Mutating a minibinder against aconitate hydratase

The target is aconitate hydratase from Bacillales: MIHCSDRQFVHELIVFELAIRTLKYDFSLLPTFKMHRFYAHMLEQFVESLRIEYAICKKLLAKKGIRLAQFVKVDAYFCDVRLVTAGEELTIRYANQALKIAVEELLFKKLKNESLFPKKHL

The starting binder, and first incumbent, is: EMEVQIGDQKFTLAQEPNLAFIYEEDGKYYLQVEASNGQSVVEEFKTKEEADKAMKKFVKEYLQ

Computed backbone of the complex, before any changes:
Amino acid sequence: MIHCSDRQFVHELIVFELAIRTLKYDFSLLPTFKMHRFYAHMLEQFVESLRIEYAICKKLLAKKGIRLAQFVKVDAYFCDVRLVTAGEELTIRYANQALKIAVEELLFKKLKNESLFPKKHL
Amino acid sequence: EMEVQIGDQKFTLAQEPNLAFIYEEDGKYYLQVEASNGQSVVEEFKTKEEADKAMKKFVKEYLQ
Repeated sequence: MIHCSDRQFVHELIVFELAIRTLKYDFSLLPTFKMHRFYAHMLEQFVESLRIEYAICKKLLAKKGIRLAQFVKVDAYFCDVRLVTAGEELTIRYANQALKIAVEELLFKKLKNESLFPKKHL
Repeated sequence: EMEVQIGDQKFTLAQEPNLAFIYEEDGKYYLQVEASNGQSVVEEFKTKEEADKAMKKFVKEYLQ
């Protein structure tokens, strides 16, 4: 069982993981576009920012004994996330649409913060 | 504030929901919905199929 204060960090880790996976997939398609250097620059910035936050979140959860073991797309509606905590494996089922919305919100928030407000405004 | 329905229960959230997930505990299935401010509400179901169905309905009604 995962405490509810830790669940927020778990959800953040999952959203970071999915965002990074999604952007890396899109990155692999960029060489076919004429403006690929511009797109690659933007995506590299976002991916690097996400990796830093992912590492912080992952380290925090690891100190609590919580590790993301597997991310499995089940079908068009669900994906299953397997976690390991205290030697026990847990499965959490997410709605794919909710994760998509969370990833989009995360990416747009980062775009806004990096382009409009050099100091942190939230 | 907004009101959301999960199964037969109604809940009030201070902000819009942005996360929905199902987990199992003690042979029962829980659909948890979280708002942007970290507020969460939870509804219990006897079967995985009921929880899945409730989540699909929730997503359709509240998450485009």

All structures and binding outcomes here are computed predictions, not measurements.

Q: Binder L19, on strand 3, packs against target H11 and Y94. Does L19→F leave predicted binding intact?

A: Yes, essentially untouched. The larger ring keeps both contacts and reaches target L99 and A102, but binder M55 loses target R93 and Y94, so gains and losses may cancel. The incumbent stays.

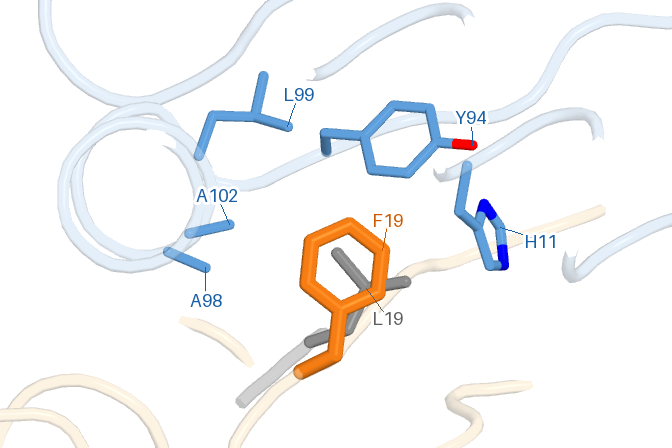
L19→F, with the old side chain gray, the new one orange, and target H11, Y94, A98, L99 and A102 blue. Throughout, dashed lines are the polar contacts of just the one model drawn; a bond that most other predictions lack is treated as absent in the text.

Q: Binder K48, on the helix, sits near the similarly charged target R93. Is K48→Q bad news for modelled binding?

A: No, good news: predicted binding rises. Neutral glutamine only grazes R93 and probably relieves the repulsion between positive charges. This candidate becomes the incumbent.

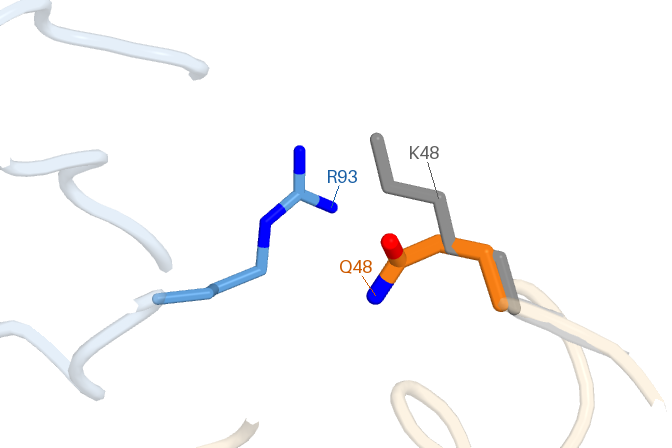
K48→Q beside target R93.

Q: Binder D52, on the helix, rests on target F78 and forms a salt bridge with target R93. Is D52→K harmful or helpful to the modelled complex?

A: Very harmful. No reliable bound arrangement emerges, likely because reversing the charge turns attraction to R93 into repulsion. The incumbent stays.

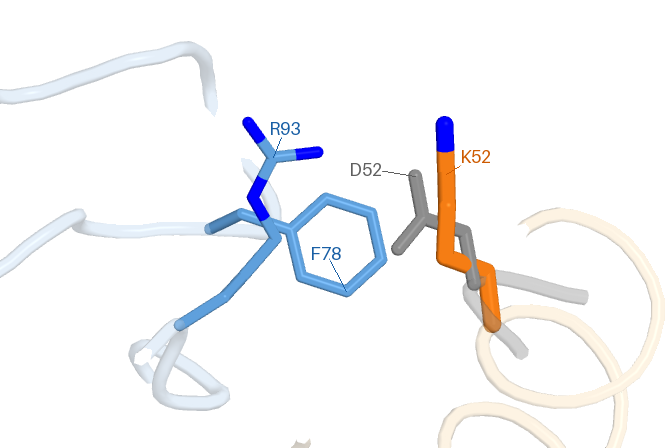
D52→K with target F78 and R93.

Q: On binder strand 3, L19 touches target H11, while E24 has no lasting target contact. Do L19→D and E24→Y make the binder stickier in the model?

A: No, it is predicted to be less sticky, and both are dropped. D19 gains a salt bridge to target R7 and a hydrogen bond to H11, and Y24 stays unengaged. However, binder F21 loses H11 and binder L63 loses target I101. The polar contacts may not repay the lost packing.

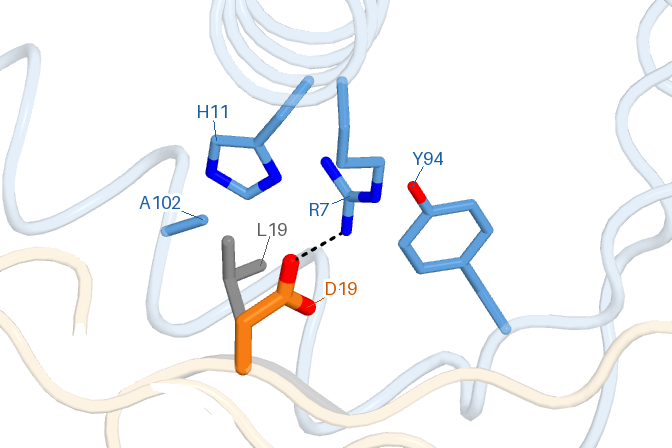
L19→D with target R7, H11, Y94 and A102.

Q: Binder D52 contacts target F78 and R93, and its helix neighbour M55 lies against target F78 and A95. Do D52→W and M55→N make a weaker predicted binder?

A: Yes, a far weaker one in the model, with no dependable placement on the target. Removing both an acid and a hydrophobic side chain plausibly unseats the helix. Neither mutation is kept.

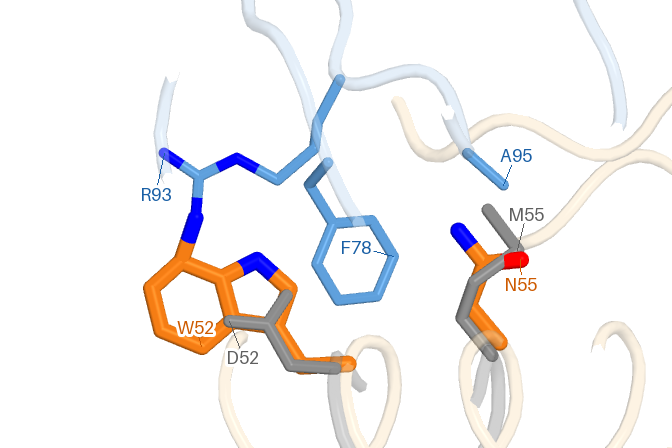
D52→W and M55→N with target F78, R93 and A95.

Q: Binder D52 pairs with target R93, and binder K56, a helical turn away, leans on target Y77 and F78. Do D52→W and K56→I leave predicted binding intact?

A: No, they severely impair it, and the incumbent stays. The binder's position is again uncertain. Every candidate lacking D52 shares this result, which suggests the lost salt bridge matters, although K56→I may contribute.

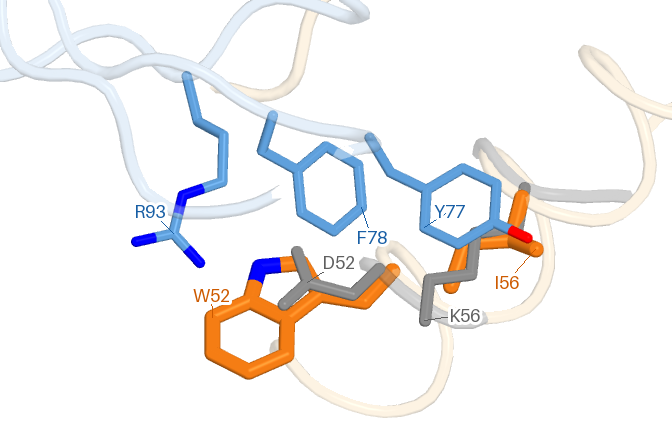
D52→W and K56→I with target Y77, F78 and R93.

Q: Neither binder E16, in a loop, nor Y29, on strand 4, steadily touches the target. Are E16→R and Y29→W bad news for modelled binding?

A: No, predicted binding rises, and both join the incumbent. R16 packs against target I101, while W29 makes no steady contact. Binder N18 gains target A102, and binder A20 forms a backbone hydrogen bond with target A95, though binder Q64 loses its bond to target Q97. Strand 3 may sit more snugly, but neither mutation can be credited alone.

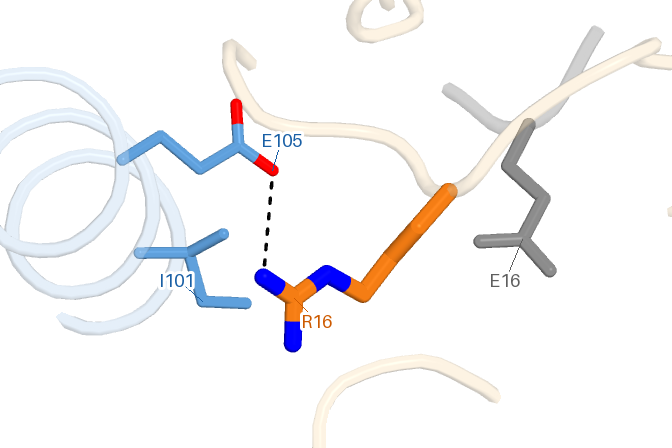
E16→R with target I101 and E105.

Q: Binder N18, on strand 3, touches target A102 and hydrogen-bonds to target E105. Binder E34, on strand 4, skims target Q8 and H11. Are N18→V and E34→I harmful or helpful to the modelled complex?

A: Neither; they are roughly neutral, so the incumbent stays. V18 lies against target I101 and E105, and I34 just brushes H11. Nonpolar contact may offset the lost hydrogen bond in this particular pairing.

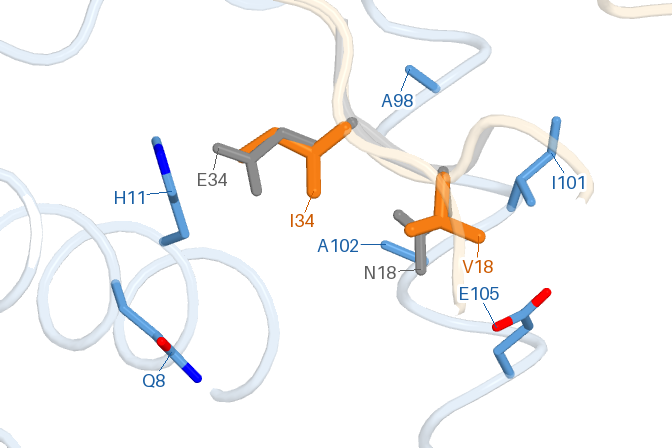
N18→V and E34→I with target Q8, H11, I101, A102 and E105.

Q: Binder E34 hardly reaches target Q8 and H11, while binder M55 sits on target F78 and A95. Do E34→W and M55→V make the binder stickier in the model?

A: No, it is expected to be less sticky, and both are discarded. W34 packs against Q8 and H11, but V55 retains only F78. Valine is shorter and less suited to helices, which may outweigh the new packing.

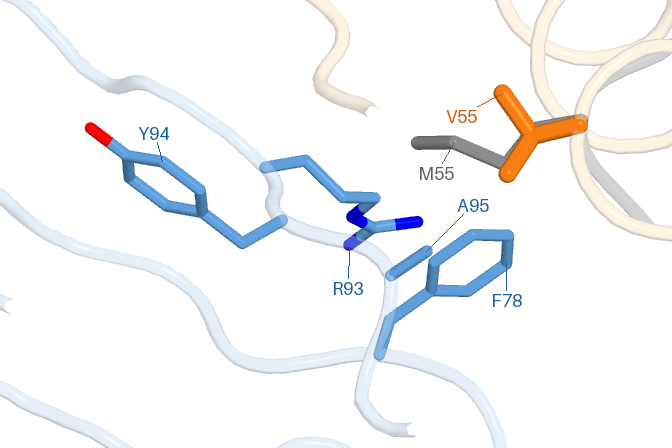
M55→V with target F78, R93, Y94 and A95.

Q: Binder A20, on strand 3, bonds backbone to backbone with target A95, and binder Q48 grazes target R93. Do A20→K and Q48→F make a weaker predicted binder?

A: Yes, a far weaker one is predicted. The binder docks differently, with K20 forming a salt bridge to target E105 and F48 resting on target F78 and A95. One or both larger side chains may not fit the original arrangement. The incumbent stays.

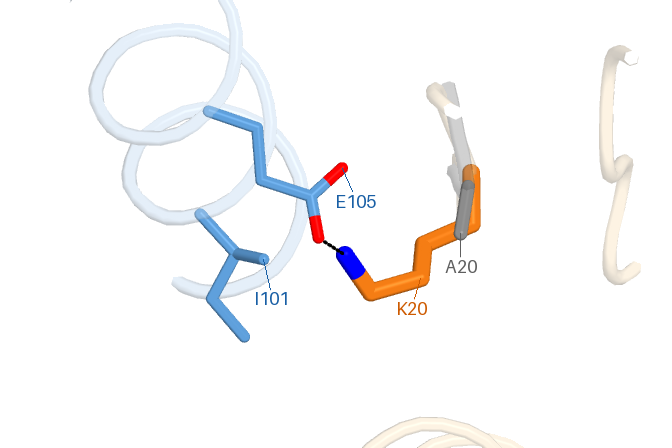
A20→K with target I101 and E105, the old binder laid onto the new pose.

Q: Binder N18 engages target A102 and E105, and binder V59, on the helix, touches target Q97. Do N18→Y and V59→M leave predicted binding intact?

A: No, they impair it and are dropped. M59 spreads across target Y77, F78, A95 and Q97, but Y18 keeps only A102. Losing the hydrogen bond to E105 may cost more than the added packing returns.

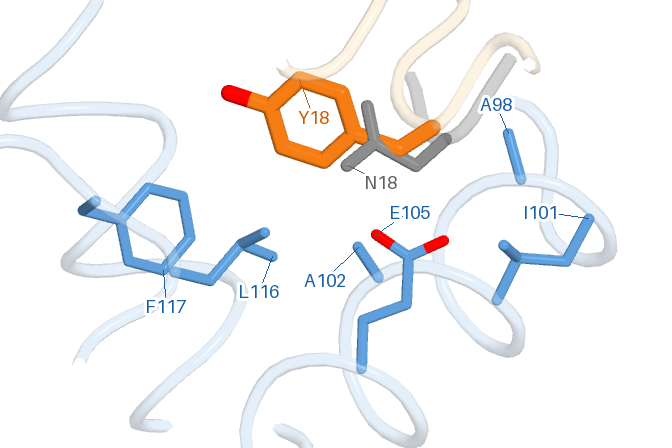
N18→Y with target A98, I101, A102, E105, L116 and F117.

Q: Binder E25, on strand 3, brushes target M1, and binder S36, in a loop, hydrogen-bonds to target E105. Are E25→V and S36→H bad news for modelled binding?

A: No, the prediction is neutral, and the incumbent stays. V25 has no steady contact and H36 only skims E105, suggesting that neither original contact is essential.

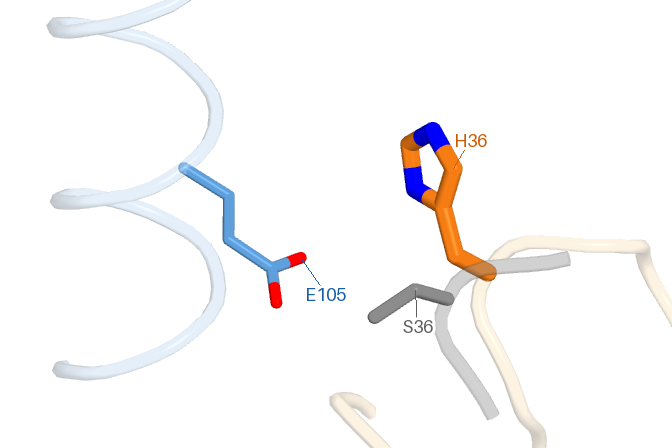
S36→H beside target E105.

Q: Binder N18 packs against target A102 and E105, hydrogen-bonding to the latter. Is N18→V alone harmful or helpful to the modelled complex?

A: Harmful, so it is not kept. V18 touches only target I101, which binder R16 now loses. Valine's inability to hydrogen-bond to E105 probably contributes. The same mutation is neutral alongside E34→I, hinting at compensation that I34's faint contact does not explain.

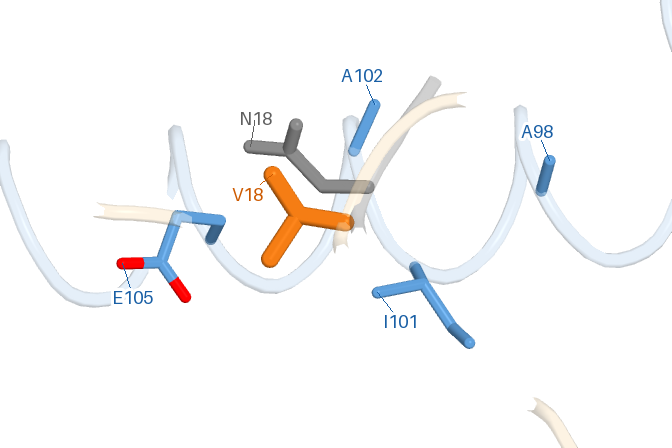
N18→V with target A98, I101, A102 and E105.

Q: Binder E25 lightly touches target M1, and binder M55 rests on target F78 and A95. Do E25→I and M55→L make the binder stickier in the model?

A: No, it is computed to be less sticky, and the incumbent stays. I25 packs against M1 and L55 keeps both partners, so the contacts do not explain the decline.

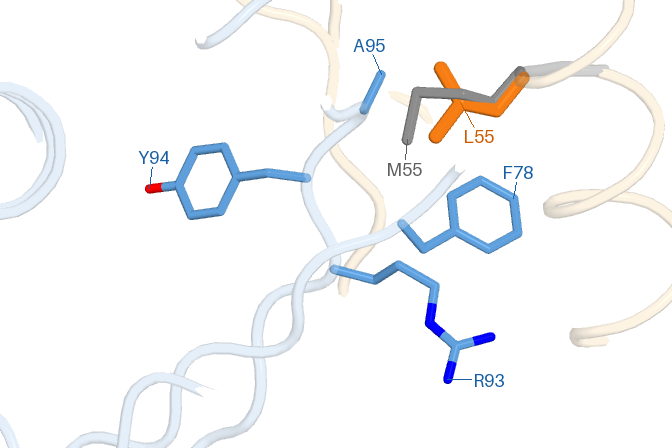
M55→L with target F78, R93, Y94 and A95.

Q: Binder Q32, on strand 4, just reaches target R7. Does Q32→E make a weaker predicted binder?

A: Not weaker, just about equivalent in the model. E32 forms a salt bridge with R7, perhaps gaining little because water competes for both charges. The mutation is not carried forward.

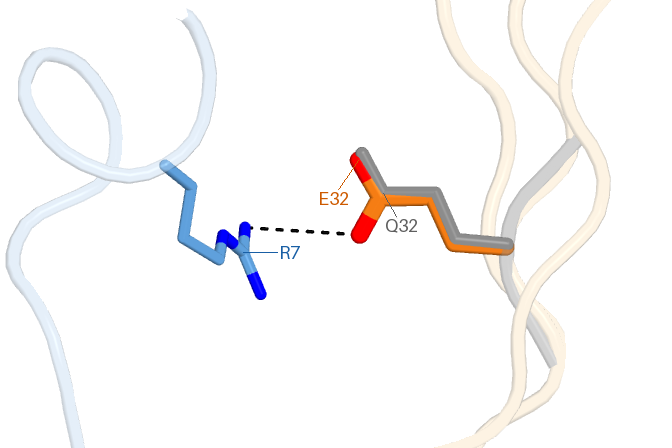
Q32→E beside target R7.

Q: Binder Q39, on strand 5, and K60, on the helix, both lack steady target contacts. Do Q39→E and K60→D leave predicted binding intact?

A: Yes, and they improve it, making this candidate the incumbent. D60 packs against and hydrogen-bonds to target Y77, while E39 remains unengaged. Binder V59 also gains Y77, and binder L63 settles against target Q97. The helix end seems better anchored, although neither mutation is tested alone.

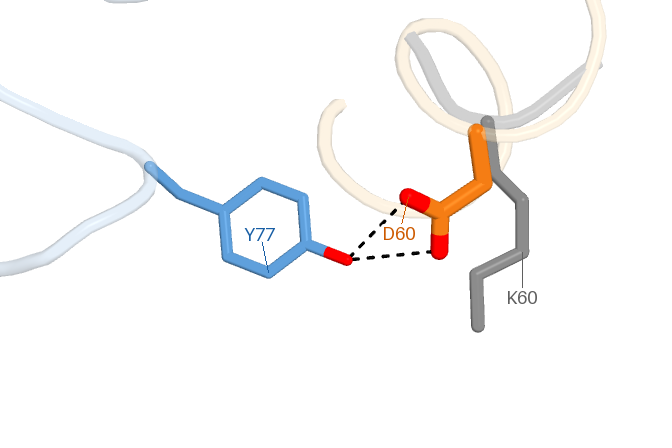
K60→D beside target Y77.

Q: Binder M55 touches target F78 and A95. Binder L63, in the terminal loop, lies against target Q97, A98 and I101, with a backbone hydrogen bond to Q97. Are M55→W and L63→V bad news for modelled binding?

A: Yes, predicted binding suffers greatly, and no trustworthy complex emerges. Tryptophan may crowd the interface, and valine may fall short of leucine's partners. The incumbent stays.

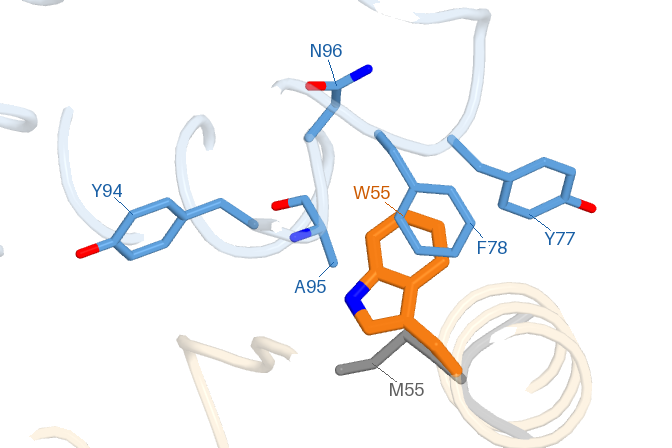
M55→W laid onto the earlier design's pose, with target Y77, F78, Y94, A95 and N96.

The best design carries E16→R, Y29→W, Q39→E, K48→Q and K60→D, and is predicted to bind far better than the start: EMEVQIGDQKFTLAQRPNLAFIYEEDGKWYLQVEASNGESVVEEFKTQEEADKAMKKFVDEYLQ

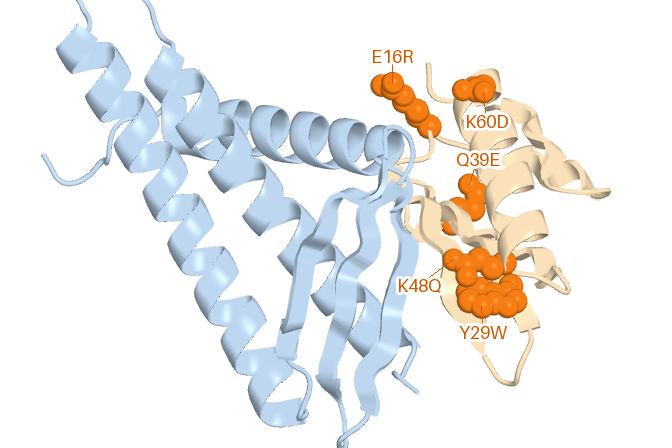
The final complex, with the target pale blue, the binder pale orange and side chains that differ from the start as orange spheres.

The predictions favor a binder whose strand 3 pairs with the target backbone, joining binder A20 and I22 to target A95 and R93, respectively. Position 20 appears best kept small. Alongside it, aromatic binder F21 covers target H11, I92 and Y94, position 19 accepts hydrophobic leucine or phenylalanine, and polar N18 hydrogen-bonds to target E105.

On the binder helix, they favor acidic D52 and neutral Q48 near target R93, flexible, nonpolar M55 against target F78 and A95, and K56, V59 and a hydrogen-bonding D60 around target Y77. In the binder's loops, long R16 and hydrophobic L63 reach target I101.

They argue against positive charge at binder positions 48 and 52, and against replacing M55, although M55 is only ever mutated alongside another residue. Extra contacts alone do not ensure better predicted binding, especially when they come at the expense of these.